# Designing a minibinder against a Pseudomonas phage tail assembly chaperone

Target, a phage tail assembly chaperone from Pseudomonas: MMNIALVQDNLVVGLAMGDSLGEPIPEGMPVAIGWRFEGGQFSESLSVPVPVDQLAALERDWRDAEVSSTEWLVTRHRDEQDLQRATTLSSEQFAEVLTYRQELRDWPQSPDFPDREHRPIAPAWIAKQSQ

Starting minibinder: SLRYRAYVVLKDKDGKKKVYPVMEFDPDKPEGYTIEAPDDFPEEYKKLFKPNAKQPVPLPPGATSQEEMQWAYDVIKRHFKKIDIQRLILRPAN

Backbone model:
Amino acid sequence: MMNIALVQDNLVVGLAMGDSLGEPIPEGMPVAIGWRFEGGQFSESLSVPVPVDQLAALERDWRDAEVSSTEWLVTRHRDEQDLQRATTLSSEQFAEVLTYRQELRDWPQSPDFPDREHRPIAPAWIAKQSQ
Amino acid sequence: SLRYRAYVVLKDKDGKKKVYPVMEFDPDKPEGYTIEAPDDFPEEYKKLFKPNAKQPVPLPPGATSQEEMQWAYDVIKRHFKKIDIQRLILRPAN
């Protein structure tokens, strides 16, 4: 199926699949709602459609949720240590979790904040953990 | 985040195309999508509607718009067996 942008006043206002009237999207081009179409060419909008202060608030919400969702890993490790049991995480993995959580706490002070493409990156092994 | 409303274009028995809103989703929280058969949806698809159908592979974070469209298409196909979608349209949910 062909990917089509629905354009109104040089603005992509919708996306479609199938045979339809609209502007064909070149293969591999990630055209999205809010992009512009001008002079036969798509371009990403230079301005953010959401106000910057709202983006910052949403990004802090993401950061708070990520800190909260990883807290159980810290609590479990420390409980295992206090009970003198074999720990589920290695000492290296535990250090990685603490480092990630500190990067999250520092994220709003980063010059890249609130650009979600520059978020702190979680250790890959976290996804394999089950509570 | 930008929420989408997904529409399907279907042909009726007379060959006329009609547009139906069937789904809403937030690409940042795709597991929370909603899907329904509108009241005027063709009966042959209403009776095949599976409200608890198995979801396709989850939409990954940072998915492109093409991946979002394909994912929405796949979700709709799972919930409406044998649906003959002429066109899928995504627009912002207002």

All structures and outcomes below were computed, and no affinity was measured.

## 1. R87H and L90E

With R87H and L90E on the binder, predicted binding went down relative to the starting design. The replacements removed a positive charge from the binder's fourth strand and added a negative one. Neither sequence had a reliable placement on the target, so contacts could not explain the drop.

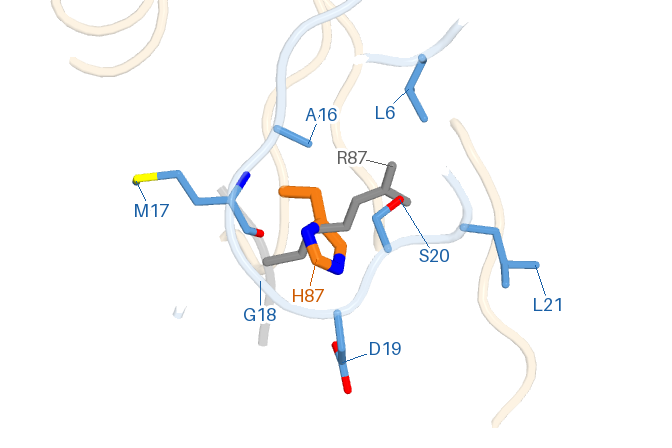
R87H near target residues L6 and A16 to L21, with the old side chain gray, the new one orange and the target's residues blue. Here and below, any dashes link polar atoms that lie close in one sampled model; only those that persist from model to model count as bonds in the text.

## 2. S65L and L88W

For the S65L and L88W design, binding probably deteriorated. Both side chains became larger and more hydrophobic, one in the binder's second helix and one in its fourth strand. The binding mode stayed uncertain, and the starting sequence was kept.

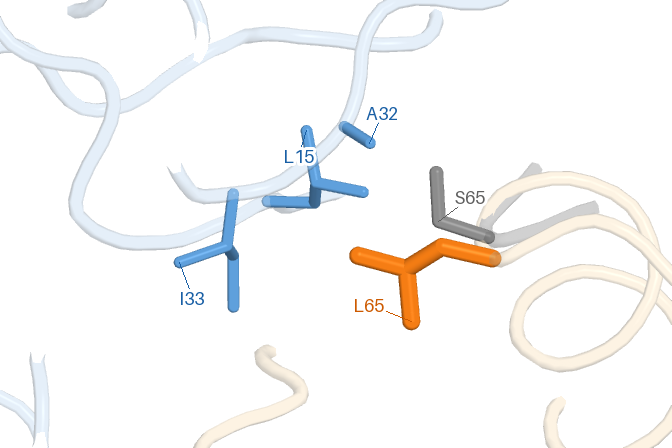
S65L near target L15, A32 and I33, with the old binder superimposed on the new pose.

## 3. Q86Y and P92K

Against the starting sequence, the Q86Y and P92K design was predicted to bind more weakly. It placed an aromatic ring and a flexible, charged side chain in the fourth strand. Neither formed a dependable contact, and both were discarded.

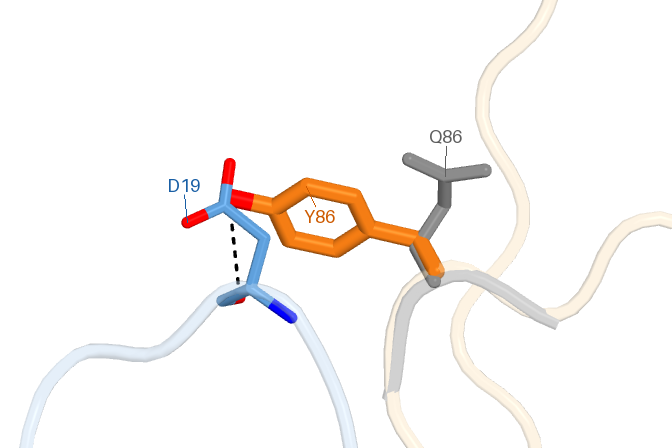
Q86Y near target D19, with the old binder superimposed on the new pose.

## 4. L2I

L2I left predicted binding about level. This replacement, in the binder's N-terminal loop, moved a branch in the side chain while preserving size and hydrophobicity. The complex remained poorly defined, and L2 stayed.

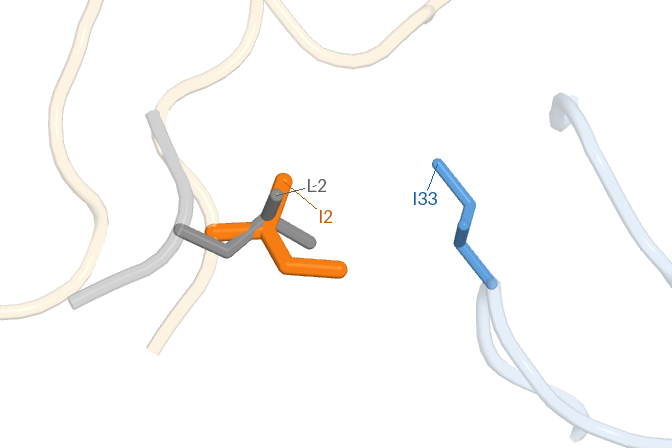
L2I near target I33, with the old binder superimposed on the new pose.

## 5. L88Y and L90K

With L88Y and L90K, binding probably worsened. Two leucines in the fourth strand gave way to more polar side chains. Without a trustworthy model of the complex, neither could be singled out, and both leucines were retained.

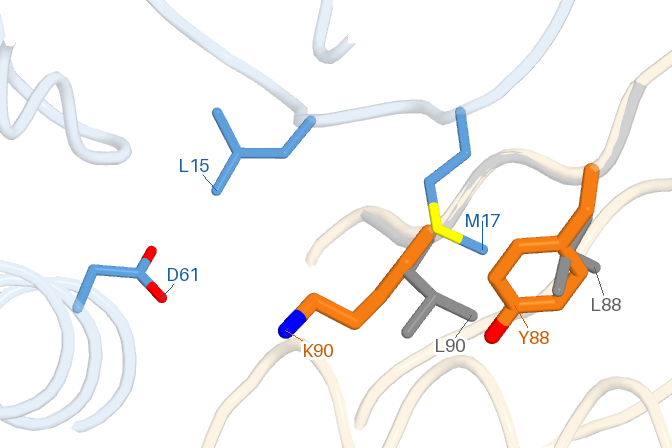
L88Y and L90K with target L15, M17 and D61, the old binder superimposed on the new pose.

## 6. L88H and I89L

The L88H and I89L design was also expected to bind more weakly than the starting sequence, and was set aside. It added a polar ring to the fourth strand and removed a β-branched residue, a type that generally favors strands. No reliable contacts were available to explain the result.

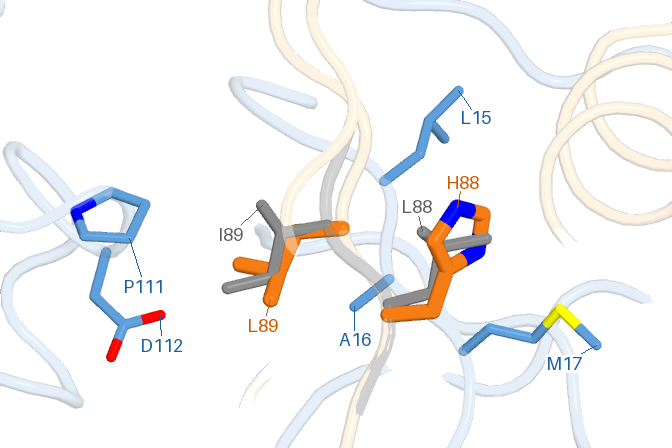
L88H and I89L with target L15 to M17, P111 and D112, the old binder superimposed on the new pose.

## 7. Q66H

Q66H lowered predicted binding. A flexible amide in the second helix became a stiffer imidazole ring, but the binder's position was too uncertain to suggest why this mattered. Q66 was kept.

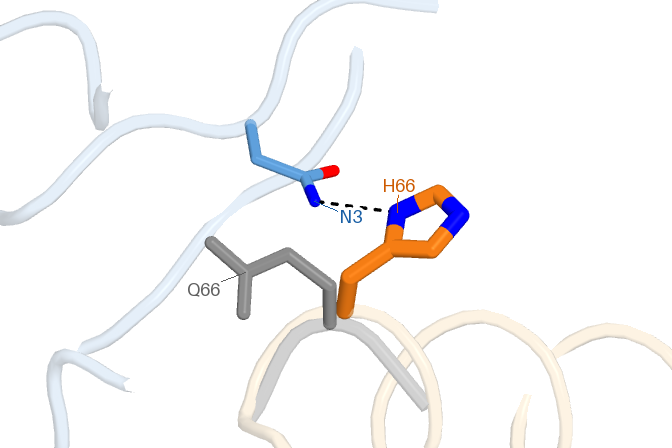
Q66H near target N3, with the old binder superimposed on the new pose.

## 8. K77E and H79Y

For the K77E and H79Y design, binding probably persisted with little change. Reversing a charge and enlarging a ring in the second helix produced no well-defined interface, and neither replacement was adopted.

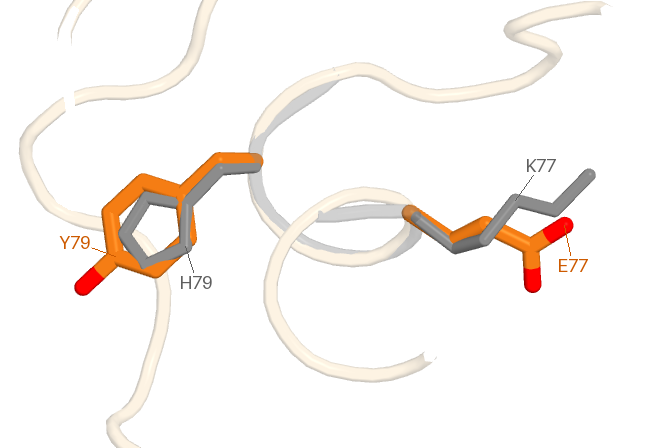
K77E and H79Y, with the old binder superimposed on the new pose and no target residue close enough to draw.

## 9. R87K

Compared with the starting sequence, R87K gave a weaker predicted binder and was dropped. Lysine preserved the positive charge in the fourth strand but offered fewer hydrogen-bond donors. With no settled pose, the cause remained unknown.

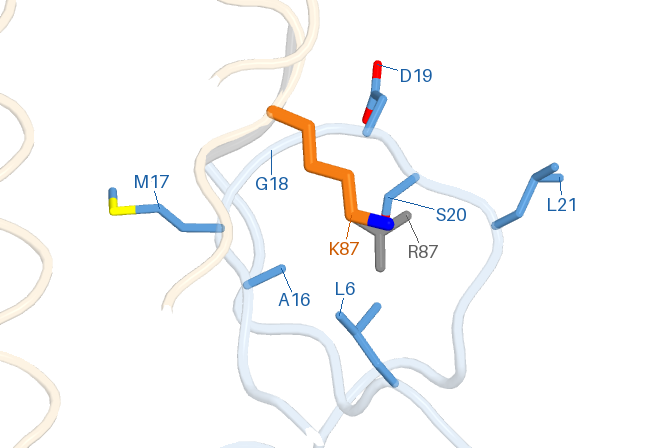
R87K near target L6 and A16 to L21, with the old binder superimposed on the new pose.

## 10. I89G

With I89G, predicted binding fell. Glycine removes the side chain and frees the backbone, so it may have loosened the fourth strand, although no dependable contacts supported this inference. I89 remained.

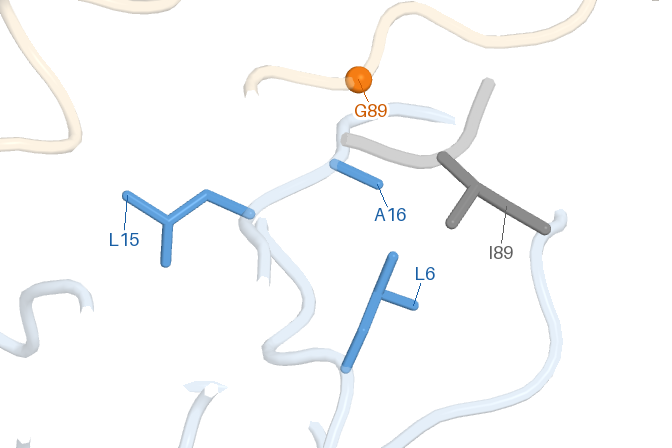
I89G near target L6, L15 and A16.

## 11. S1Q and L90V

For the S1Q and L90V design, binding probably stayed much the same. A longer polar residue at the N-terminus and a shorter hydrophobic one in the fourth strand left the pose unresolved. The starting sequence was still the best design so far.

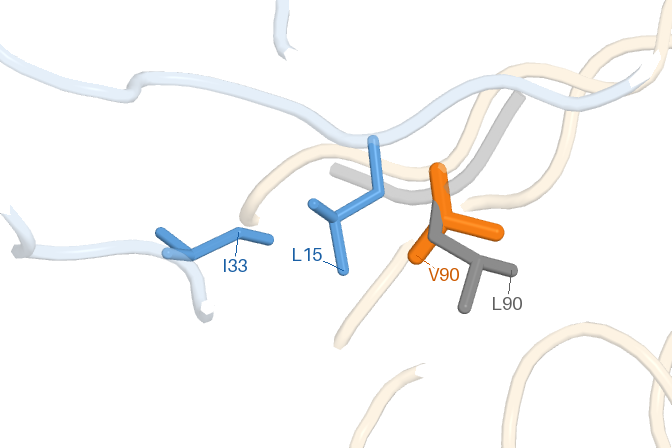
L90V near target L15 and I33.

## 12. S65N

Against the best design so far, S65N was predicted to bind far more tightly, and it was carried forward. The binder now had a well-defined place on the target. At the start of the second helix, N65 rested against target L15 and A32 and hydrogen-bonded to the backbone of target I33.

Asparagine reaches farther than serine and may have fitted this spot well enough to settle the helix. Size alone was not a sufficient rule, since leucine here had fared poorly, though in company with L88W.

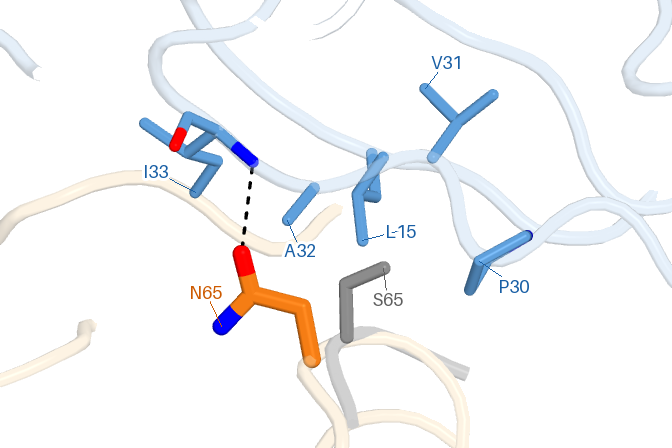
S65N near target L15 and P30 to I33.

## 13. M69L and L90A

M69L with L90A sent predicted binding sharply down, and the defined pose disappeared. Binder M69, in the second helix, had lain against target N3, L15, A16 and M17. Binder L90 had made a backbone hydrogen bond with target L15, joining the fourth strand to a target strand.

Branched leucine may have fitted less well than flexible methionine. Alanine could still make the backbone bond in principle, but might have supported the strand less well. The two effects could not be separated, and neither replacement was kept.

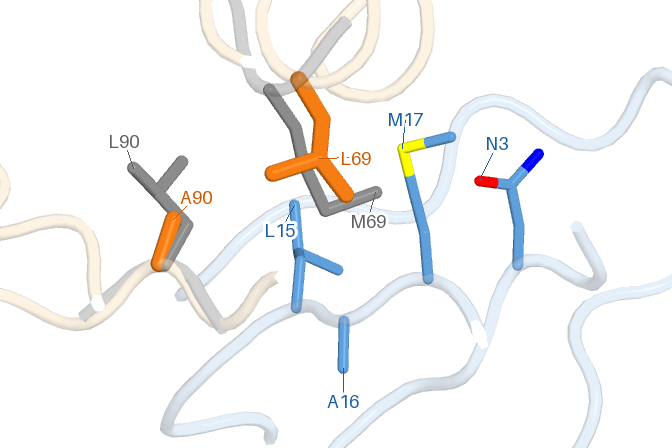
M69L and L90A near target N3 and L15 to M17.

## 14. L48N and N65S

For the L48N and N65S design, binding probably deteriorated greatly. Binder L48, in the first helix, had no consistent target contact, whereas N65 had engaged target L15, A32 and I33. Restoring serine undid the replacement that had established the pose, which plausibly explained its loss, though L48N might also have disturbed the fold. The S65N design remained the best so far.

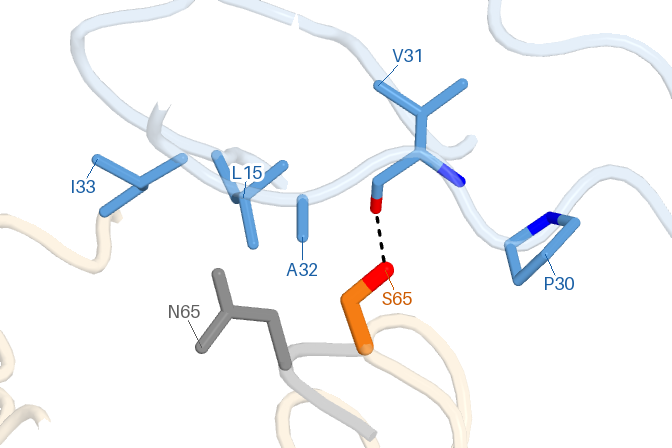
N65S near target L15 and P30 to I33.

## 15. D28E and N65P

The D28E and N65P design was predicted to bind more tightly than the best design so far, and both replacements were adopted. Binder position 28, in a loop, made no lasting target contact before or after. P65 gave up the contact with target L15 and the hydrogen bond to target I33, and instead lay along the target's P30, V31 and A32.

Other contacts shifted too. Binder L2 met target I33, and binder T64 met target P30. Binder Q66 traded its hydrogen bond to target N3 for packing against it, and lost both its contact with target I25 and its bond to the target M29 backbone.

Proline suits the first turn of a helix, and its ring could match this largely nonpolar target loop. It was the likelier contributor, although it was not tested alone. The asparagine's hydrogen bond was evidently dispensable.

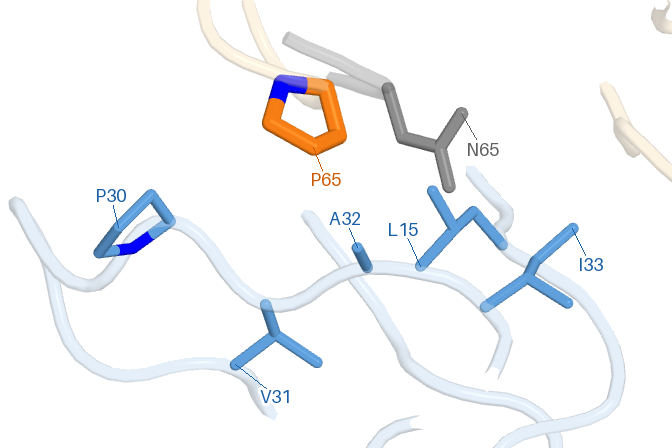
N65P near target L15 and P30 to I33.

## 16. L90W and P92F

With L90W and P92F, predicted binding dropped steeply, and the design was rejected. Binder L90 had shared a backbone hydrogen bond with target L15, and binder P92 had rested on target I33. Afterward the binder could no longer be placed reliably. One or both large rings may have crowded the strand pairing.

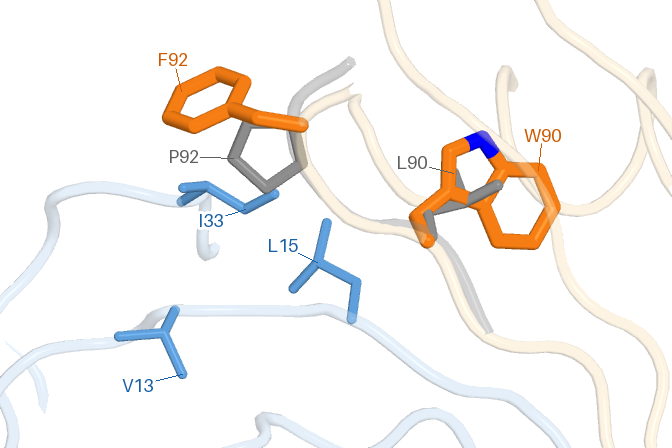
L90W and P92F near target V13, L15 and I33, with the variant superimposed on the earlier design's pose.

## 17. V19T and R87V

For the V19T and R87V design, binding probably improved greatly, and it became the best design so far. Binder position 19, in the second strand, had no persistent target contact in either form. Binder R87 had formed a salt bridge with target D19, and had both touched target L21 and hydrogen-bonded to its backbone. V87 instead sat against the target's G18, D19 and S20. Binder P92 gained a contact with target V52, while binder K17 lost its salt bridge to target D19.

Salt bridges to target D19 were therefore unnecessary for a favorable prediction. Compact, β-branched valine may have steadied the fourth strand and fitted the target loop closely. The larger histidine (with L90E) and lysine had not helped here, although both were tried before a pose emerged. A contribution from V19T could not be excluded.

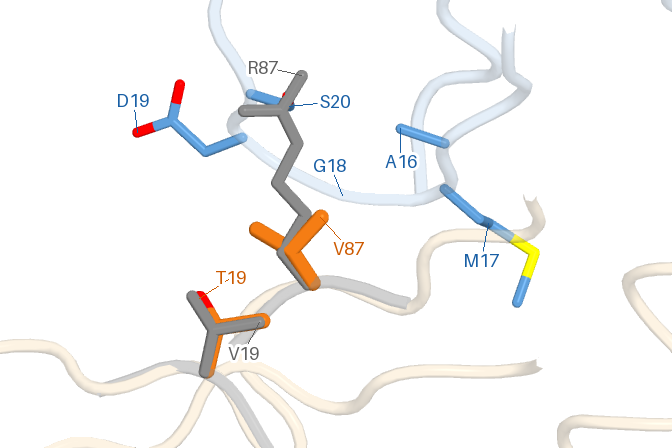
R87V and V19T with target A16 to S20, the old binder superimposed on the new pose.

## 18. N94V

The N94V design and the best design so far were predicted to bind about equally. Neither the polar nor the hydrophobic side chain at the binder's C-terminus held a stable contact with the target, consistent with the lack of effect. N94 was kept.

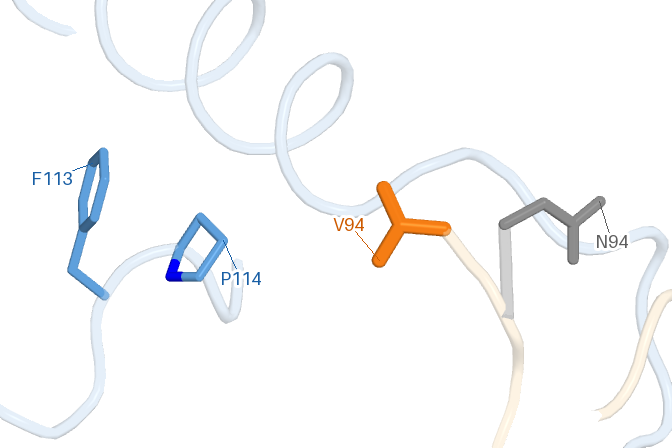
N94V near target F113 and P114.

## 19. M69E

M69E reduced predicted binding severely and was discarded. Binder M69 had covered target L15, A16 and M17, and with glutamate the pose became uncertain. Burying a carboxylate against these nonpolar residues would cost hydration without supplying a charged partner. This single replacement supported the importance of position 69, where the earlier leucine had hinted that shape might also matter.

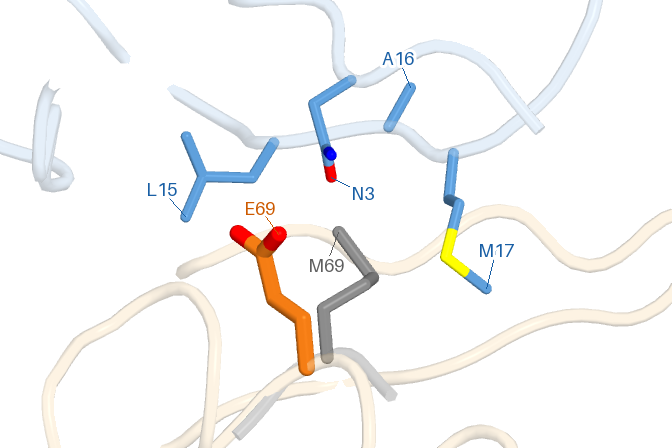
M69E near target N3 and L15 to M17, with the variant superimposed on the earlier design's pose.

## What the predictions favored

The best design overall was design 17, which differed from the start by V19T, D28E, S65P and R87V. It had a confidently modelled interface and far stronger predicted binding than the starting sequence.

Final minibinder: SLRYRAYVVLKDKDGKKKTYPVMEFDPEKPEGYTIEAPDDFPEEYKKLFKPNAKQPVPLPPGATPQEEMQWAYDVIKRHFKKIDIQVLILRPAN

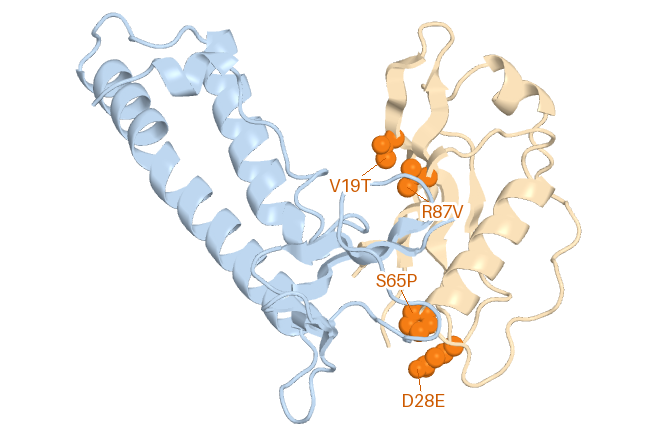
The final complex, with the target pale blue, the binder pale orange and side chains that differ from the start as orange spheres.

The predictions favored a binder that paired with the target's strand. Binder L88 and L90 made backbone hydrogen bonds with target M17 and L15, respectively, and L88 also packed against M17. At one end of this pairing, a compact valine at binder position 87 suited target G18 to S20. At the other, binder P92 and L2 met target I33 and V52, with binder Y4 also touching I33.

The second helix supplied the rest of the interface. Proline, or less favorably asparagine, suited binder position 65, and binder T64 and Q66 flanked the proline against target P30. Q66 also touched target N3 and hydrogen-bonded to the target V31 backbone. A flexible, nonpolar methionine was favored at binder position 69, over target L15 to M17, while binder Y73 covered target M1 and M17.

The predictions argued against serine at binder position 65, a negative charge at 69, the combination of M69L and L90A, and large aromatic rings at 90 and 92 together. Overall, they favored backbone pairing and closely fitted nonpolar side chains over preserving salt bridges to target D19.